Side-chain requirements of a minibinder against a bacterial DUF2071 domain-containing protein

The binder covers a patch of this bacterial DUF2071 domain-containing protein where a hydrophobic helical stretch lies beside β-strands and their neighbouring loops. All structures and binding outcomes described here are computational predictions, not measurements.

Target sequence: MQVAYFNGYARWTYLTTPFFMAMPGFHVTEIEPWKEGSEIWRGLRVRFPPSIASHSAEQEFYFGPDHLLRRHDYRLEIGGGTPIAQYVHDIVEADGFRFPSKRRAFPRGPGSKAIRDLLLISIDLSDFHVEKFAG

Starting binder, 77 residues: MTAREAVRRFLRSRDPAERRRLRRFVLAHAPDDDPVARRLIVRAGVGGDPDALAIAMANPPLKYLAYQDIVEELLGR

In the starting model, binder helix 4 lies against target F19, A22 and M23. Helix 5 runs across target P18, F19 and M21, reaching the strand residues E30, R42, L44 and F63 and the loop around H67. Each trial modifies the current lead, the best design so far, and is compared with it. Substitutions always refer to the binder.

1. A66G scores below the current lead, here the starting design. A66, in helix 5, only grazes target F19, and the glycine variant has no reliable pose. Losing a methyl group and making the helix more flexible could both contribute.

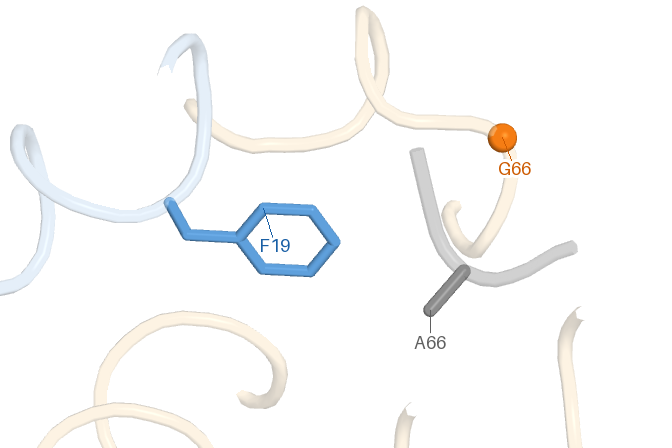
A66G on the earlier pose beside target F19, with the old side chain gray, the new one orange and target residues blue. Here and below, any dashes link polar atoms that lie close in one sampled model; the text follows the consensus of the predictions, so the two can differ.

2. A56G+Y67N+E72P also scores below the lead, and cannot be placed with confidence. Beforehand, A56 brushes target F19, E72 rests on target H67, and Y67 lies against target P18 and L68 while hydrogen-bonding to the L69 backbone. Glycine and proline may weaken helices 4 and 5, and asparagine offers less surface than tyrosine, but these effects cannot be separated.

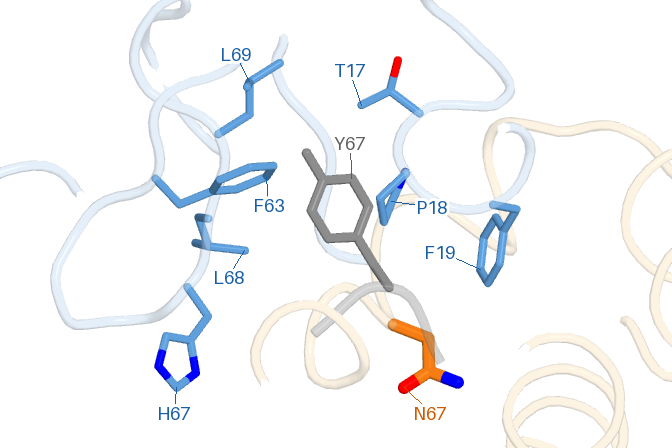
Y67N among target P18, F19, H67, L68 and L69.

3. With L75D, the design scores below the lead. L75, near the end of helix 5, sits against target E30, R42 and L44, whereas the variant has no dependable binding mode. Although R42 could in principle pair with aspartate, the substitution removes nonpolar surface and brings a negative charge near E30, which probably explains the loss.

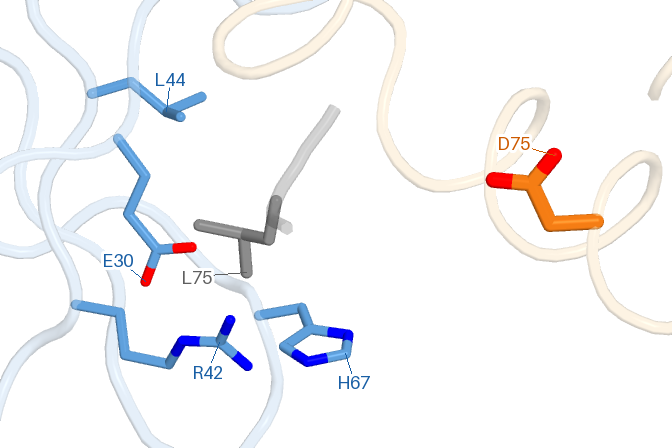
L75D on the earlier pose, with target E30, R42, L44 and H67.

4. L53Y+M57I scores below the lead. In helix 4, L53 contacts target A22 and M23, and M57 contacts target F19. No convincing complex is predicted after the change. Either the larger ring or the stiffer, β-branched isoleucine may fit poorly against the target helix.

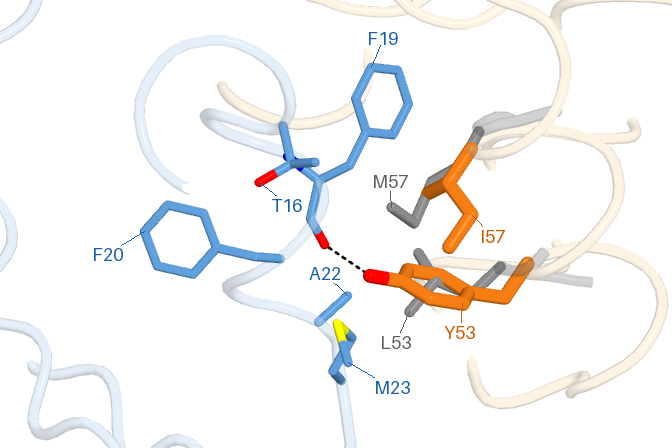
L53Y+M57I facing target T16, F19, A22 and M23.

5. The combination P35L+V46S+V71P scores below the lead, leaving the pose uncertain. In helix 3, P35 has no persistent target contact and V46 only skims target A22. V71 is the likeliest source of the loss, since it nestles among target P18, F63 and H67, and proline there would interrupt the backbone hydrogen bonding of helix 5.

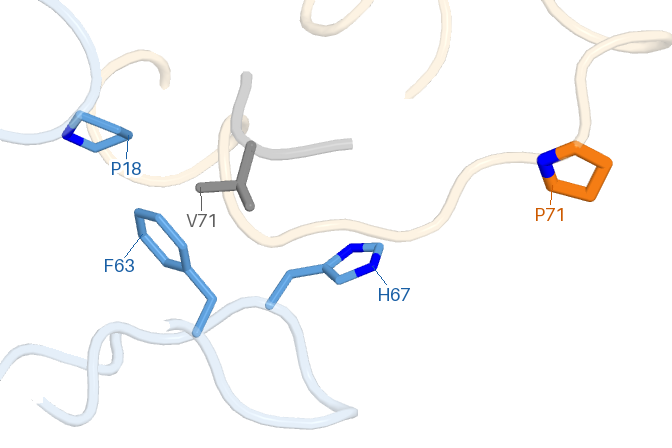
V71P on the earlier pose, with target P18, F63 and H67.

6. A56L+G76S scores above the lead and replaces it. Neither new residue holds a steady target contact: the faint touch of A56 on target F19 disappears, as does the hydrogen bond from the G76 backbone to target E30. The backbone of binder L75, however, gains a hydrogen bond to target R42. The helix end may be better seated, though neither substitution can be credited alone.

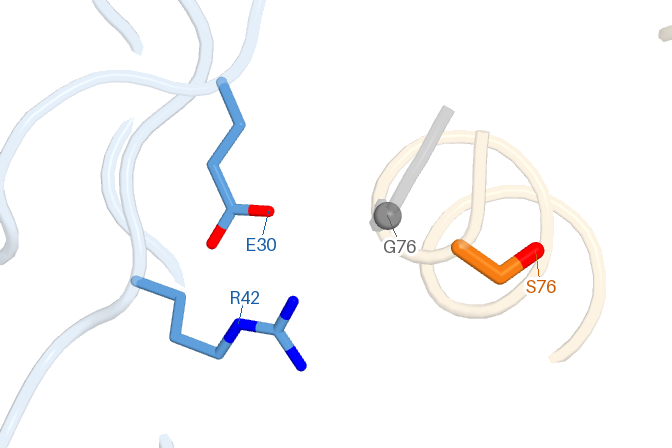
G76S near target E30 and R42.

7. L53E+I70A scores far below the new lead, with no trustworthy pose. L53 had covered target A22 and M23, and I70, in helix 5, had covered target P18 and F19. A carboxylate and a methyl group are poor replacements on such a nonpolar surface, so both helices plausibly lose their hold.

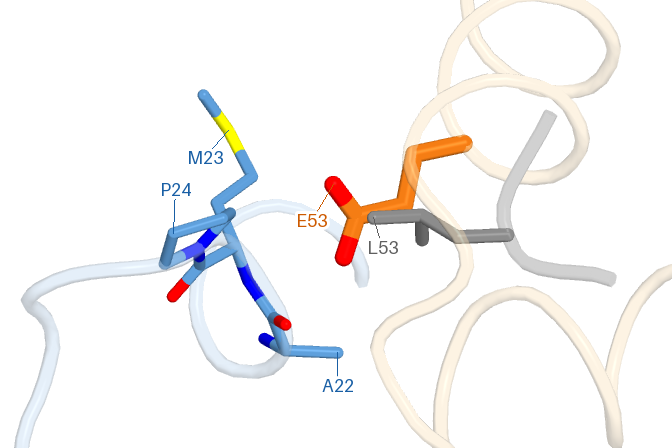
L53E beside target A22, M23 and P24.

8. V46L+Y67I likewise scores far below the lead, and its placement is unresolved. V46 has only marginal contact with target A22. Isoleucine lacks the hydroxyl and the reach with which Y67 meets the target L69 backbone, P18 and L68. Its branched shape may be unsuitable here, or the larger residue at 46 may disturb the binder's own packing.

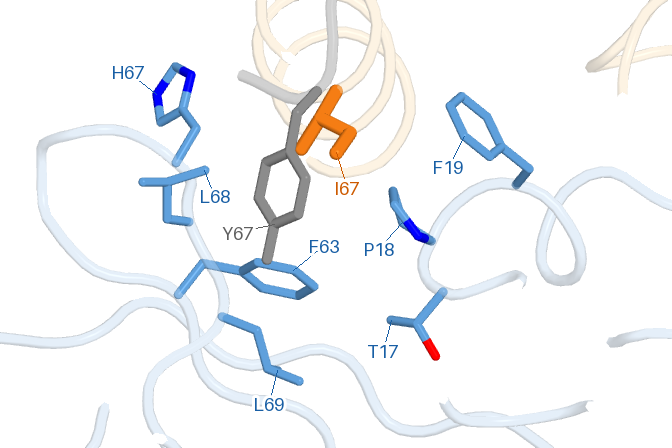
Y67I among target P18, F19, H67, L68 and L69.

9. P50Q+L62G+Y67K scores above the lead and is carried forward. The binder shifts on the target, and two positions without lasting contacts become engaged: Q50, in helix 4, meets target P24, and G62, in the loop before helix 5, forms a backbone-to-backbone hydrogen bond with target R98. K67 gives up the tyrosine's contacts with target L68 and L69 and lies on P18 and F19, presumably through its methylene chain. Binder L56 now reaches target F19, and M57 reaches T16. The gain may come from this reseating as a whole, and it shows that the tyrosine's hydrogen bond is dispensable.

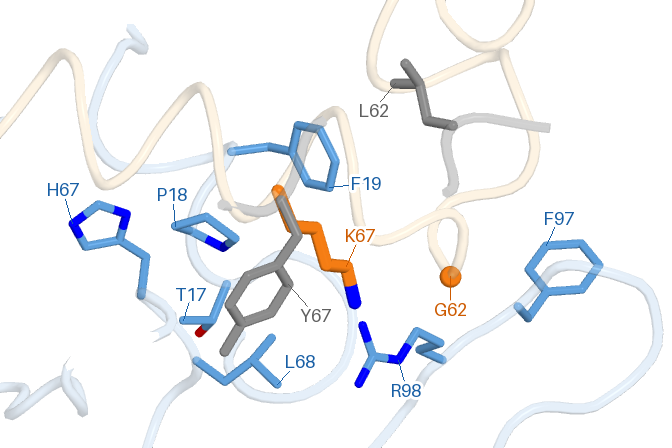
Y67K+L62G with target P18, F19, L68, F97 and R98.

10. G45A+L65P scores above the lead and becomes the next one. Position 45 just touches target A22 before and after, position 65 stays clear of the target, and binder P60 loses its contact with target F97. These contacts do not explain the gain. Alanine may steady helix 3, and proline is often tolerated in a helix's first turn, where residue 65 sits.

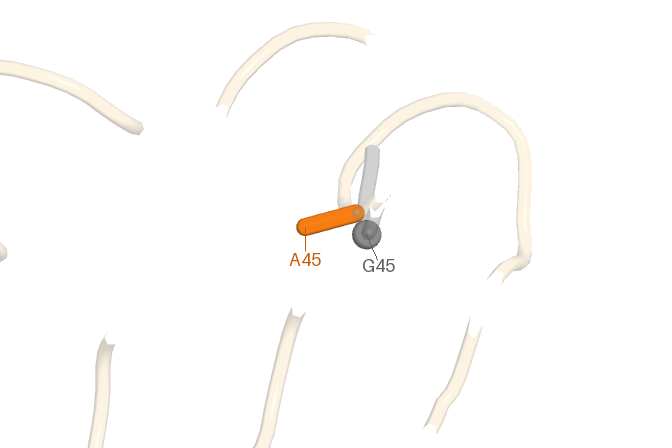
G45A in the binder, with no target residue close enough to be drawn.

11. For L53F+L75K, the design scores far below the lead and has no credible pose. L53 had fitted against target F19 and A22, and L75 against target E30, R42 and L44, with its backbone bonded to R42. Phenylalanine may be too bulky for the first site, while lysine brings a positive charge near R42 at the second. Either could be responsible.

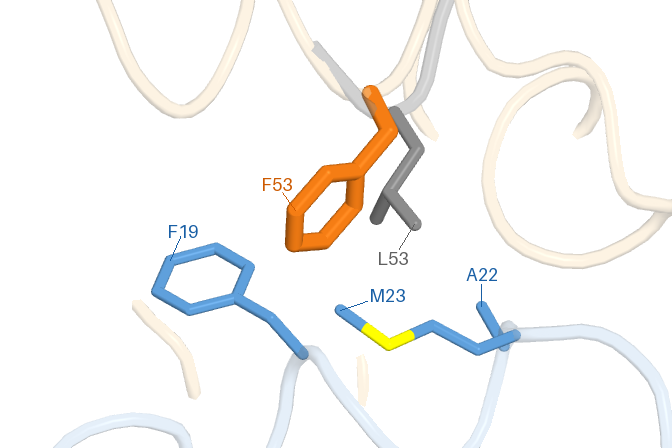
L53F on the earlier pose, with target F19, A22 and M23.

12. K63S scores above the lead and is retained. Loop residue K63 touched target F19 in the starting design but no longer has a stable contact, and serine makes none. The pose shifts, bringing binder Y64 onto target L68 and taking Q68 off target H67. The benefit appears indirect, perhaps because serine just ahead of helix 5 can cap its first turn.

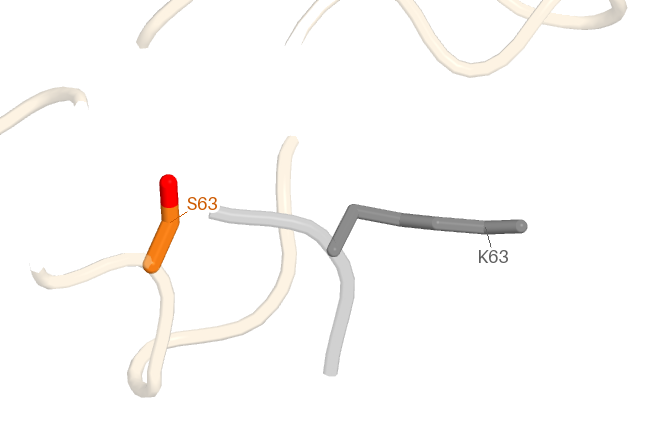
K63S with the old binder laid onto the new pose and no target residue close enough to be drawn.

13. V71L+L75I scores far below the lead. L71 keeps target P18 and F63 but loses H67, while I75 keeps leucine's packing partners but loses the backbone hydrogen bond to target R42. Binder Q50 and Q68 lose their hydrogen bonds to the backbones of target A22 and D66, and Q68 moves from target L68 to H67. A new salt bridge from binder E72 to target R42 and a contact from L74 to target A22 do not compensate. Side-chain shape thus seems to matter at one or both sites, even when hydrophobicity is preserved.

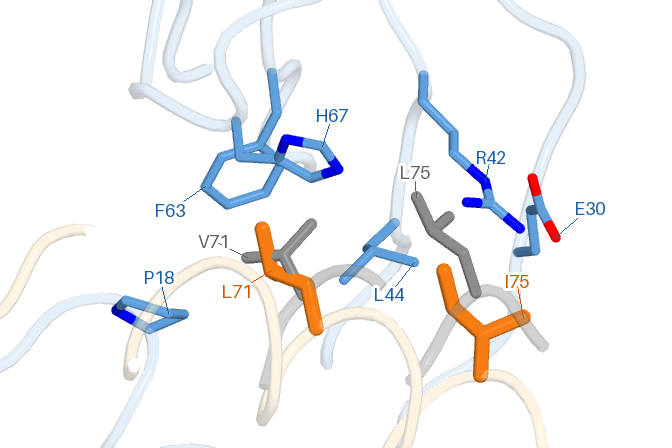
V71L+L75I against target P18, E30, R42, L44, F63 and H67.

14. Y64M+I70L scores level with the lead, which stays in place. M64 preserves the tyrosine's contact with target L68 and adds R98, while L70 covers target P18 and F19 as isoleucine does. These helix 5 positions appear to accept some variation in hydrophobic shape, although opposing effects could be cancelling.

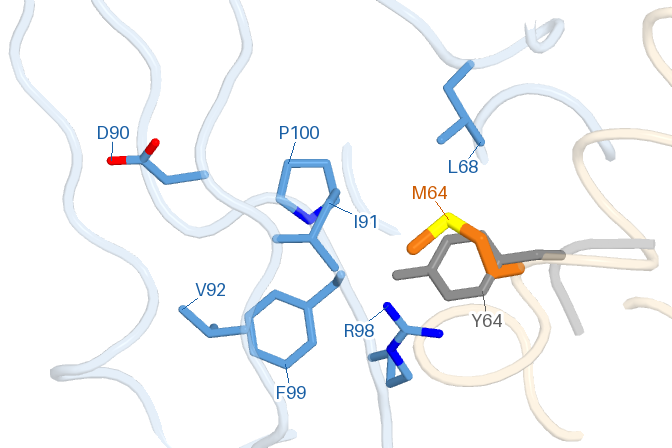
Y64M near target L68, R98, F99 and P100.

15. Q68R+V71Y scores far below the lead. R68 rests on target H67, giving up glutamine's hydrogen bond to the target D66 backbone and its contact with L68. Y71 keeps target F63 and H67 but exchanges P18 for L44. Binder I70 also leaves target P18, E72 leaves H67, and Q50 loses its bond to the A22 backbone. The pattern suggests that the larger side chains lever helix 5 out of position.

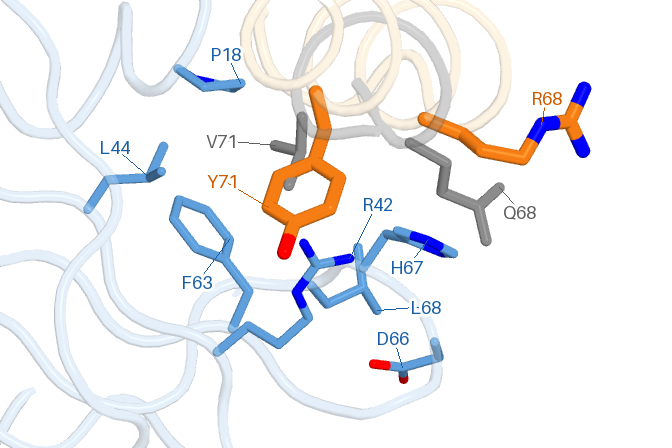
Q68R+V71Y with target P18, L44, F63, D66, H67 and L68.

16. A45E+V46F+L56H scores far below the lead and yields no settled complex. A45 and V46 lie at the fringe of target A22, and L56 presses on target F19. Added charge and bulk could disrupt the packing of helix 3, and histidine is a more polar partner for F19, but the individual contributions are unknown.

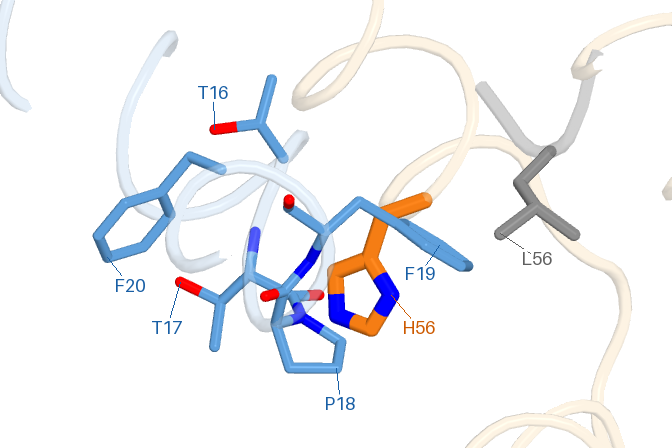
L56H on the earlier pose, with target T16, P18, F19 and F20.

17. On its own, K67Q scores below the lead. Glutamine still contacts target P18 and F19, but binder Y64 comes away from target L68. Lysine's longer nonpolar stem or its charge may help hold the start of helix 5 in place, although the local contacts do not distinguish the two residues.

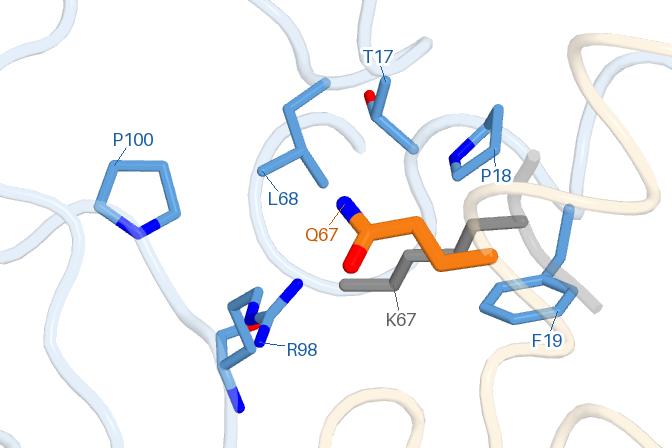
K67Q beside target P18, F19, L68 and R98.

18. V71H+L74Y scores far below the lead, without a well-defined pose. V71 had occupied the space between target P18, F63 and H67, and L74, a helical turn further on, had covered target M21 and L44. Two rings bearing polar groups probably crowd a surface suited to smaller aliphatic residues.

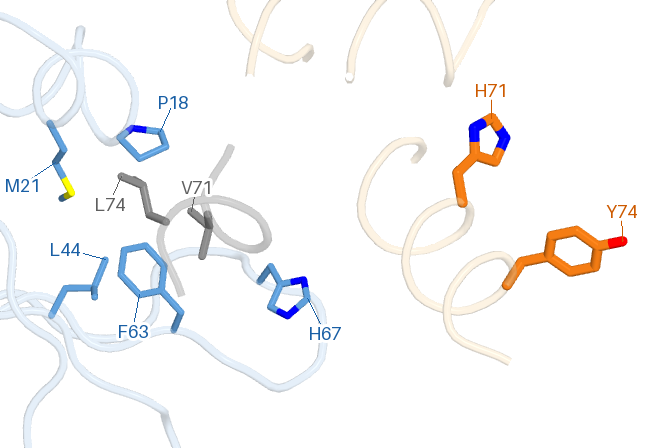
V71H+L74Y on the earlier pose, with target P18, M21, L44, F63 and H67.

19. L56G scores below the lead. Leucine sits firmly against target F19, which glycine scarcely reaches. This single substitution supports a role for L56 in the present pose, probably through both covering the aromatic ring and stabilising helix 4.

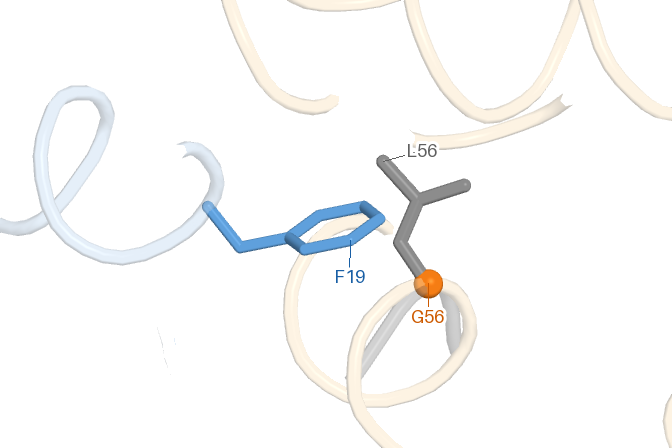
L56G next to target F19.

The best design overall is the lead from trial 12, which carries G45A+P50Q+A56L+L62G+K63S+L65P+Y67K+G76S. It scores far above the starting design, and its interface is predicted with confidence.

Final binder: MTAREAVRRFLRSRDPAERRRLRRFVLAHAPDDDPVARRLIVRAAVGGDQDALAILMANPPGSYPAKQDIVEELLSR

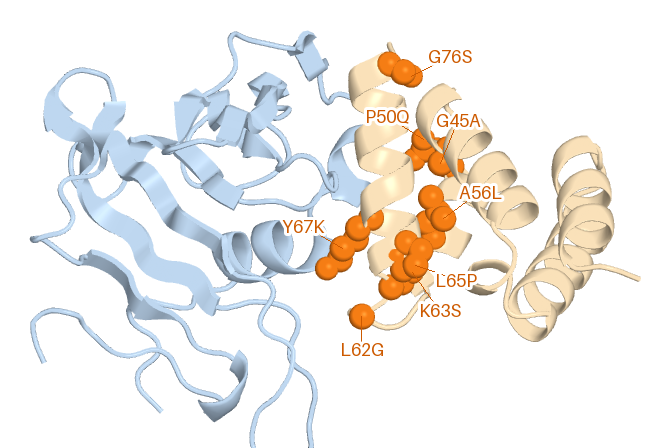
The whole final complex, with the target pale blue, the binder pale orange and side chains that differ from the start as orange spheres.

The predictions favor a binder that surrounds target P18 and F19 with aliphatic surface. Binder L53, L56 and M57 provide this from helix 4, and A66, K67 and I70 from helix 5. Single substitutions support leucine at 56 and alanine at 66 over glycine, and lysine at 67 over glutamine. Further along, the favored arrangement is a compact valine at 71 against target P18, F63 and H67, with leucines at 74 and 75 reaching target L44. Polar anchors border this core: binder Q50 and Q68 bond to the backbones of target A22 and D66, and the L75 backbone bonds to target R42. Serine is preferred to lysine at loop position 63, while methionine at 64 and leucine at 70 are tolerated together.

The predictions disfavor aspartate at 75 and glycine at the helical contact positions 56 and 66. On the less direct evidence of combined substitutions, they also argue against rings or charge at 53, anything larger than valine at 71, lysine or isoleucine at 75, a ring at 74, and proline in the middle of helix 5.